# Mutating a helical minibinder against a bacterial nucleotidyl transferase domain

The starting design is a 92-residue minibinder that lays its third and fourth helices against a bacterial polymerase nucleotidyl transferase domain-containing protein.

Target sequence: MDKGLRGEPVIKEFKRRIEHRFPGELVRLLMFGSHARGEATADSDIDLLAVIRSEDWRRGDDIRDIGYELEIEHGLVLSTQVMSQQQYNGRKASGSTFLANVEREGIAV

Starting design: DEEEEIEELIEEAIELIEELLEEAENGEFDLEDASMSPPARFLFRRFARIVRRLNRSARRRIRKRMRQLYQKASPRSRKLLLFLYRHVTRFQ

This is the structural model for those sequences.
Amino acid sequence: MDKGLRGEPVIKEFKRRIEHRFPGELVRLLMFGSHARGEATADSDIDLLAVIRSEDWRRGDDIRDIGYELEIEHGLVLSTQVMSQQQYNGRKASGSTFLANVEREGIAV
Amino acid sequence: DEEEEIEELIEEAIELIEELLEEAENGEFDLEDASMSPPARFLFRRFARIVRRLNRSARRRIRKRMRQLYQKASPRSRKLLLFLYRHVTRFQ
Repeated sequence: MDKGLRGEPVIKEFKRRIEHRFPGELVRLLMFGSHARGEATADSDIDLLAVIRSEDWRRGDDIRDIGYELEIEHGLVLSTQVMSQQQYNGRKASGSTFLANVEREGIAV
Repeated sequence: DEEEEIEELIEEAIELIEELLEEAENGEFDLEDASMSPPARFLFRRFARIVRRLNRSARRRIRKRMRQLYQKASPRSRKLLLFLYRHVTRFQ
């Protein structure tokens, strides 16, 4: 990979805005899907999973709203799923196929 | 048929976005005051109703057009586009 997807300027800005507006909230940010598999085109979604500390679903909306700002500003798609750390651990323990795929192919960004 | 109806709804949604942008440029829509003139409110409600009926693929097409409009938009139109973009995205 030429630059590594973790260095993507939009993803870095996403992390920066989350950390600025909600310090300490972001536990992990994982990229998955076509970009993680090296199959992405210029029009491919950037698929992200944000693991956060808050259990409040409204914080999840706040995180997604930051993604929407960047989507429209940069002309790209950030498809961001948000889970609390507790939800992440619980769904993983329950055998979530989605999380198994993210763990297998995902890249920490 | 259903595919033709979806195409018509997508085009209507895009037309409503453009009409809303024109209302915003004319001062008929102010997001900071959370105020809309009755014509602007009607356009927005119709837009929201259409988007709520569309599938994920159709909503992606509308969002793509909005991203394109944003790049050429004035600051006032950009504020409205972000507001509408959030609404389209949340109806997924």

The site is an acidic target helix, with Y68 and I72 exposed among the carboxylates, plus nearby loop residues. From binder helix 3, R60 pairs with target D45, R67 lies against I72 and G75, Y70 covers I72 and E73, and Q71 hydrogen-bonds to their backbone. From helix 4, Y85 rests on target Y68, E71 and I72 and hydrogen-bonds to E71. Binder L82 meets target E69, T89 meets Y68, and R86 and R90 form salt bridges with E69 and D65, respectively.

All structures and changes in binding here are computed, and none has been measured. Each candidate is compared with the parent, the best design up to that point. Mutated positions are always the binder's.

## R60→Y + L81→V

R60→Y + L81→V is predicted to destabilize the complex severely, leaving no reliable binding mode. Tyrosine cannot replace the salt bridge from R60 to target D45, while L81 only grazes target I72. The lost charge is a plausible cause, but the two effects cannot be separated.

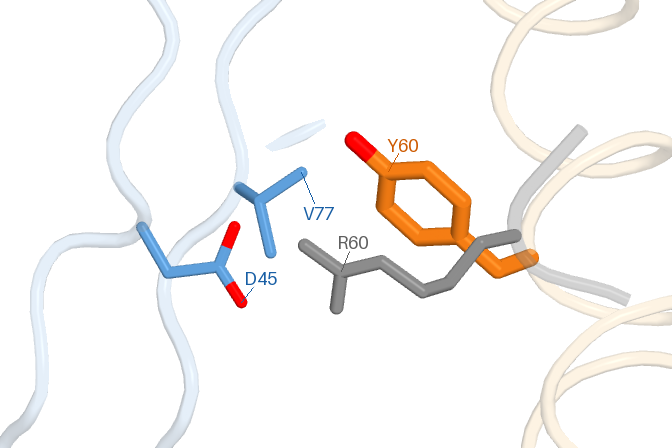
R60→Y beside target D45 and V77, with the old side chain gray, the new one orange and target residues blue. In every panel, a dashed line is a polar contact in that particular model; the text follows the consensus of the predictions, so the two can differ.

## Y70→T

With Y70→T, predicted affinity is lower, and the binder cannot be placed with confidence. The tyrosine on helix 3 covers target I72 and E73, and a short, branched threonine probably cannot reach far enough to take over.

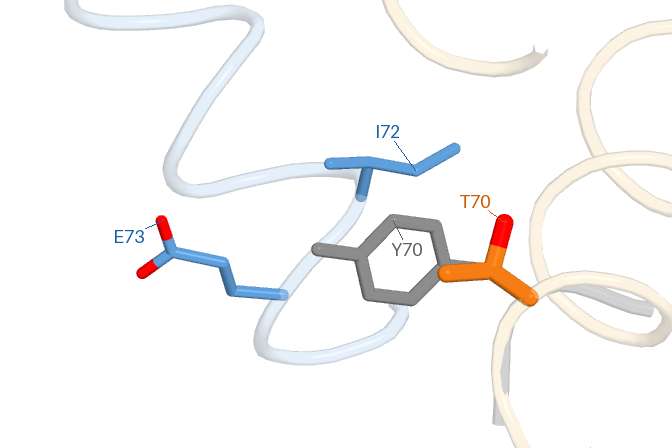
Y70→T with target I72 and E73.

## A34→G

A34→G leaves the modelled interface essentially unchanged. Neither residue at this loop position makes lasting contact with the target, so the methyl group seems dispensable. The parent stays.

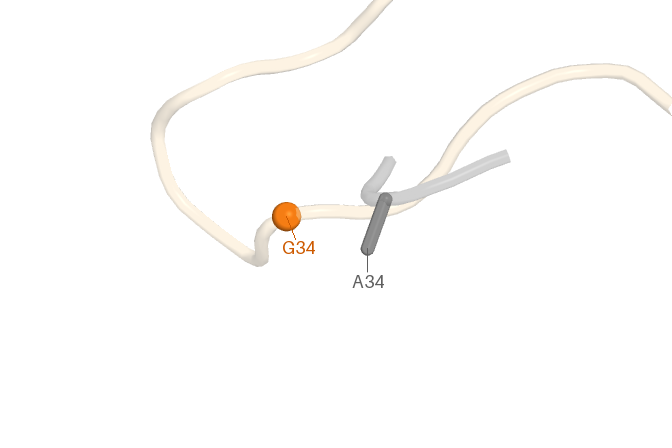
A34→G, with no target residue near enough to draw.

## Y70→N

Predicted affinity holds about level with Y70→N. Asparagine gives up the contact with target E73 but still touches I72 and hydrogen-bonds to its backbone. Elsewhere, binder Q71 loses its bond to that backbone, and R90 gains a salt bridge with target D61. The amide may compensate for the missing ring in a way threonine does not. The parent keeps Y70.

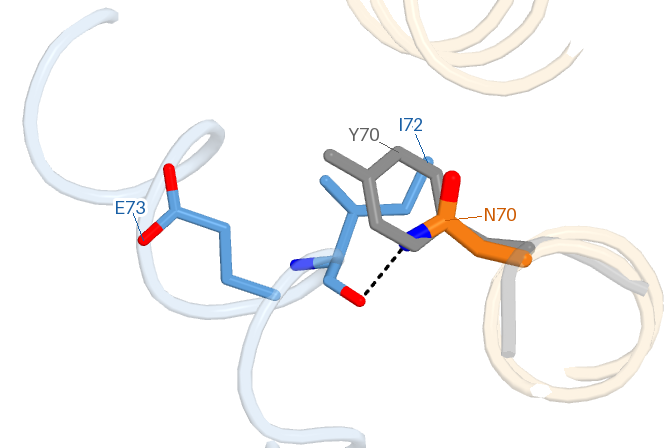
Y70→N with target I72 and E73.

## R67→Y

R67→Y is predicted to stabilize the complex. The arginine on helix 3 touches target I72 and G75 without forming a salt bridge, whereas tyrosine lies across E73, H74 and G75. A flat ring probably suits the end of the target helix, where glycine leaves the backbone exposed.

Other contacts shift and may contribute. Binder R56 and R90 gain salt bridges with target D45 and D61, respectively, and L82 reaches Y68, while Q71 loses its bond to the I72 backbone. This candidate becomes the parent.

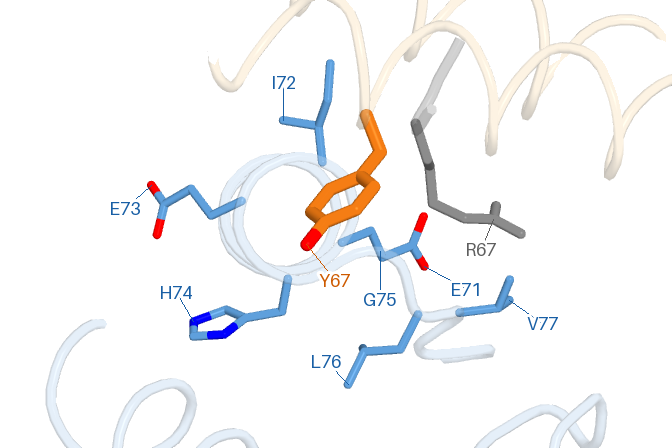
R67→Y along target residues E71 to V77.

## R86→I

The modelled interface improves with R86→I. In the current parent, this helix 4 arginine lies against target D65 and Y68, and its salt bridge is with D65. Isoleucine drops the bridge but touches both residues. I infer that a compact, less flexible hydrocarbon beside the Y68 ring is worth more here than an exposed ion pair. I86 is carried forward.

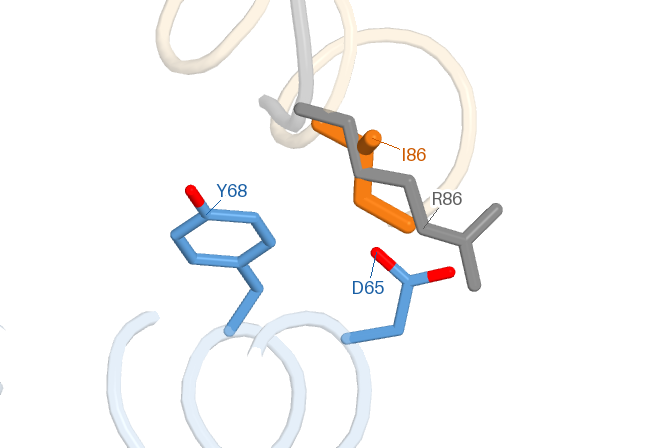
R86→I with target D65 and Y68.

## Y85→E + I86→L

Predicted affinity is far lower for Y85→E + I86→L, and no dependable pose emerges. Glutamate removes the ring covering target Y68, E71 and I72 and would put a negative charge near E71. That looks costly, but leucine also changes the shape presented to target D65 and Y68, so neither mutation can be blamed alone.

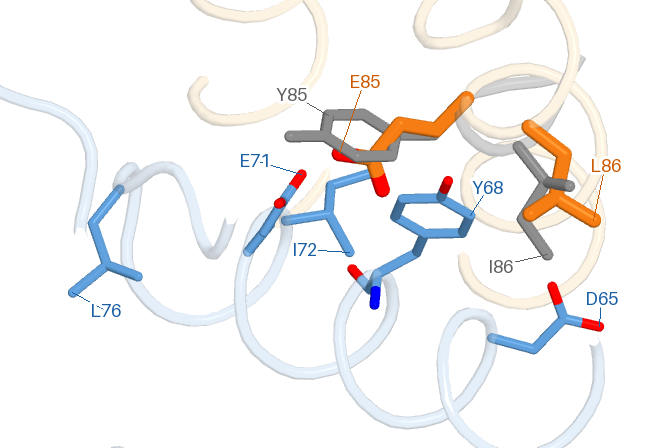
Y85→E + I86→L, laid onto the parent's pose, with target D65, Y68, E71, I72 and L76.

## I14→V

I14→V makes no appreciable difference to predicted affinity. This helix 1 position has no persistent target contact with either side chain, and the parent retains isoleucine.

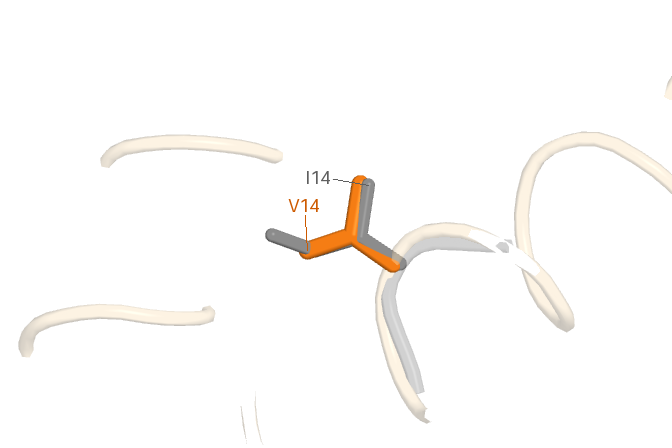
I14→V, with no target residue within drawing range.

## F91→L

The modelled interface is much the same after F91→L. Although it follows R90 directly, this residue in the binder's tail does not engage the target as either phenylalanine or leucine. The mutation is not kept.

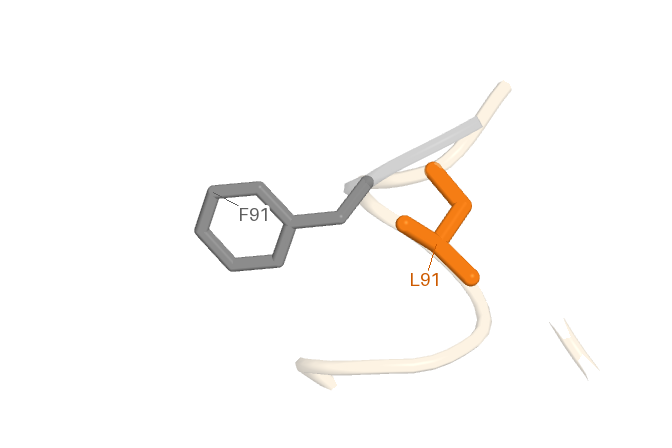
F91→L, with no target residue close enough to show.

## I86→F

I86→F is predicted to destabilize the complex greatly, and the binder no longer settles into a convincing position. Isoleucine fits against target D65 and Y68, where flexible arginine is also accommodated. A broad, rigid ring may be too much for that space, which suggests that shape matters as well as hydrophobicity.

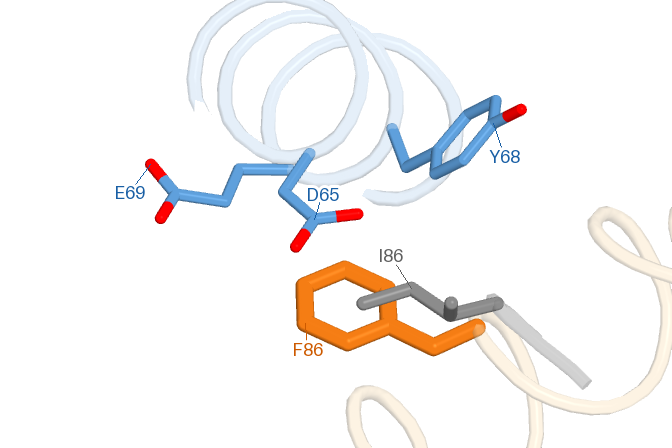
I86→F with target D65, Y68 and E69.

## E28→G + T89→S

Together, E28→G + T89→S give a higher predicted affinity. Loop position 28 has no regular target contact before or after. On helix 4, serine keeps threonine's contact with target Y68, and a new salt bridge appears between binder R63 and target E71.

Losing a methyl group might let the helices settle differently, and losing a negative charge might help against an acidic site, but neither mutation is tested alone. Both pass into the new parent.

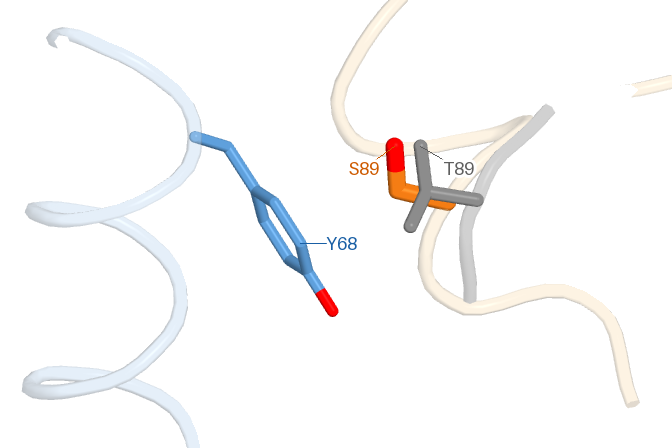
T89→S with target Y68.

## Y70→G

The modelled interface deteriorates sharply with Y70→G, and the pose becomes uncertain. Glycine offers neither tyrosine's cover for target I72 and E73 nor asparagine's side-chain hydrogen bond. It may also loosen binder helix 3.

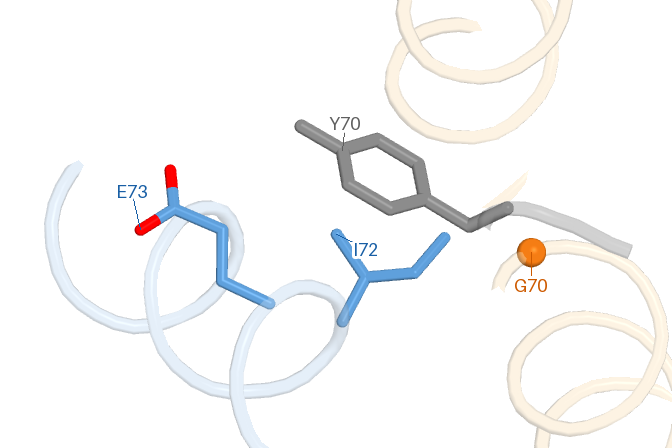
Y70→G with target I72 and E73.

## L82→Y

For L82→Y, predicted affinity is lower. Leucine on helix 4 touches target E69, while tyrosine keeps that contact, extends to I72 and E73, and hydrogen-bonds to E73. These additions do not explain the loss. The ring might crowd binder Y70, which uses the same patch. Leucine stays.

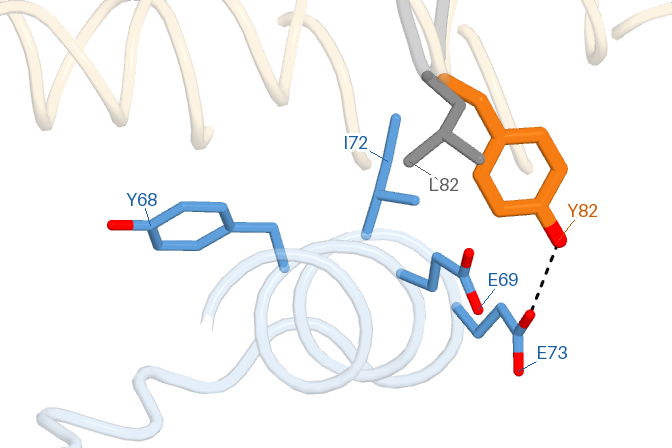
L82→Y with target Y68, E69, I72 and E73.

## Y85→F

Y85→F is predicted to be about neutral for the complex. Phenylalanine still covers target Y68, E71 and I72 but loses the hydrogen bond to E71, while binder R56 picks up a salt bridge with target D45. The ring appears to matter more than its hydroxyl. Y85 remains in the parent.

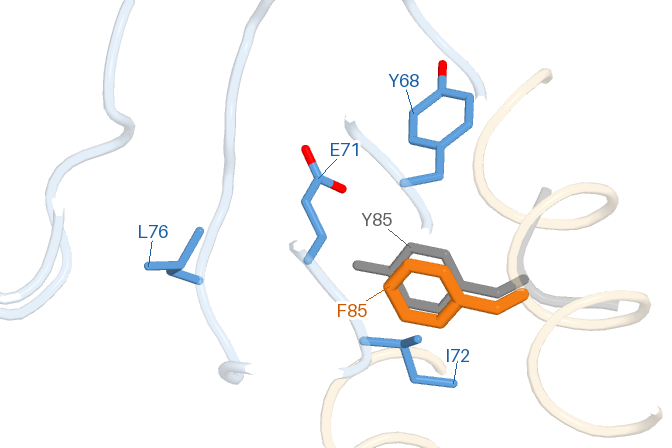
Y85→F with target Y68, E71, I72 and L76.

## R56→Y + Y67→T

With R56→Y + Y67→T, the modelled interface deteriorates. On helix 3, R56 only brushes target D45, and its replacement hydrogen-bonds there. Binder R60 also gains a bond to the backbone of target D43. Threonine at 67, however, loses target E73 and H74 and touches I72 and G75, as the original arginine does. Losing the ring fits the result of R67→Y, though position 56 may share the cost.

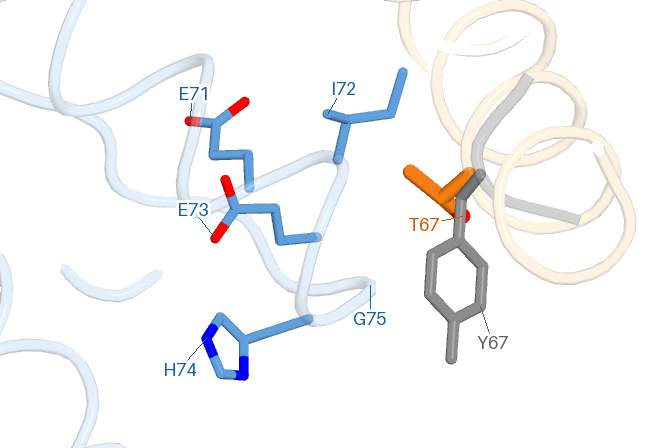
Y67→T along target residues E71 to G75.

## R60→D + Q71→K

R60→D + Q71→K is predicted to destabilize the complex. Aspartate removes the salt bridge to target D45 and brings a like charge toward it, although binder R56 now pairs with D45. Q71 makes only faint contact with target I72 and E73, and lysine makes none that lasts. The charge reversal seems the likelier cause, but it is not isolated.

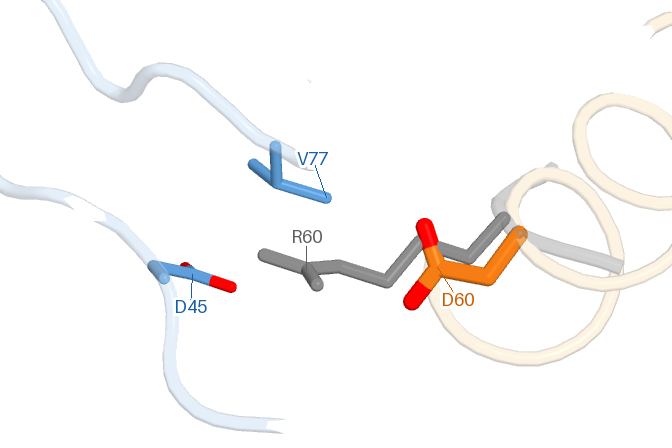
R60→D with target D45 and V77.

## The resulting design and what the target favors

The best design carries E28→G + R67→Y + R86→I + T89→S. Its predicted affinity is much higher than that of the starting design, and its interface is modelled with confidence.

Final design: DEEEEIEELIEEAIELIEELLEEAENGGFDLEDASMSPPARFLFRRFARIVRRLNRSARRRIRKRMYQLYQKASPRSRKLLLFLYIHVSRFQ

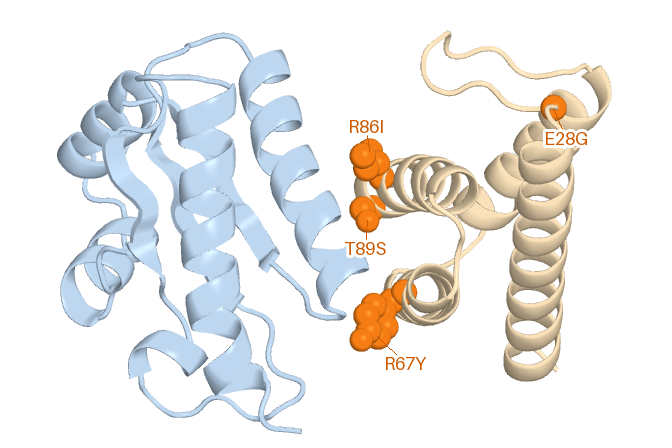
The whole final complex, with the target pale blue, the binder pale orange and side chains that differ from the start as orange spheres.

The predictions favor a binder that covers target Y68, I72 and the end of their helix with well-fitted side chains. That means tyrosine at binder 67 over target E73 to G75, tyrosine or phenylalanine at 85, and compact isoleucine at 86. Position 70 suits tyrosine, with asparagine comparable in the starting design. Leucine at 82 and a small residue at 89 complete the patch.

Around it, binder R60, R63 and R90 pair with target D45, E71 and D65, respectively. R60 looks worth keeping, though it is only ever replaced alongside another mutation.

The predictions argue against threonine or glycine at 70, tyrosine at 82 and phenylalanine at 86. Less certainly, they disfavor acidic residues at 60 and 85 and threonine at 67. Acidic as this site is, positive charge does not suit every position: at 67 and 86, uncharged side chains of suitable shape are predicted to do better than arginine.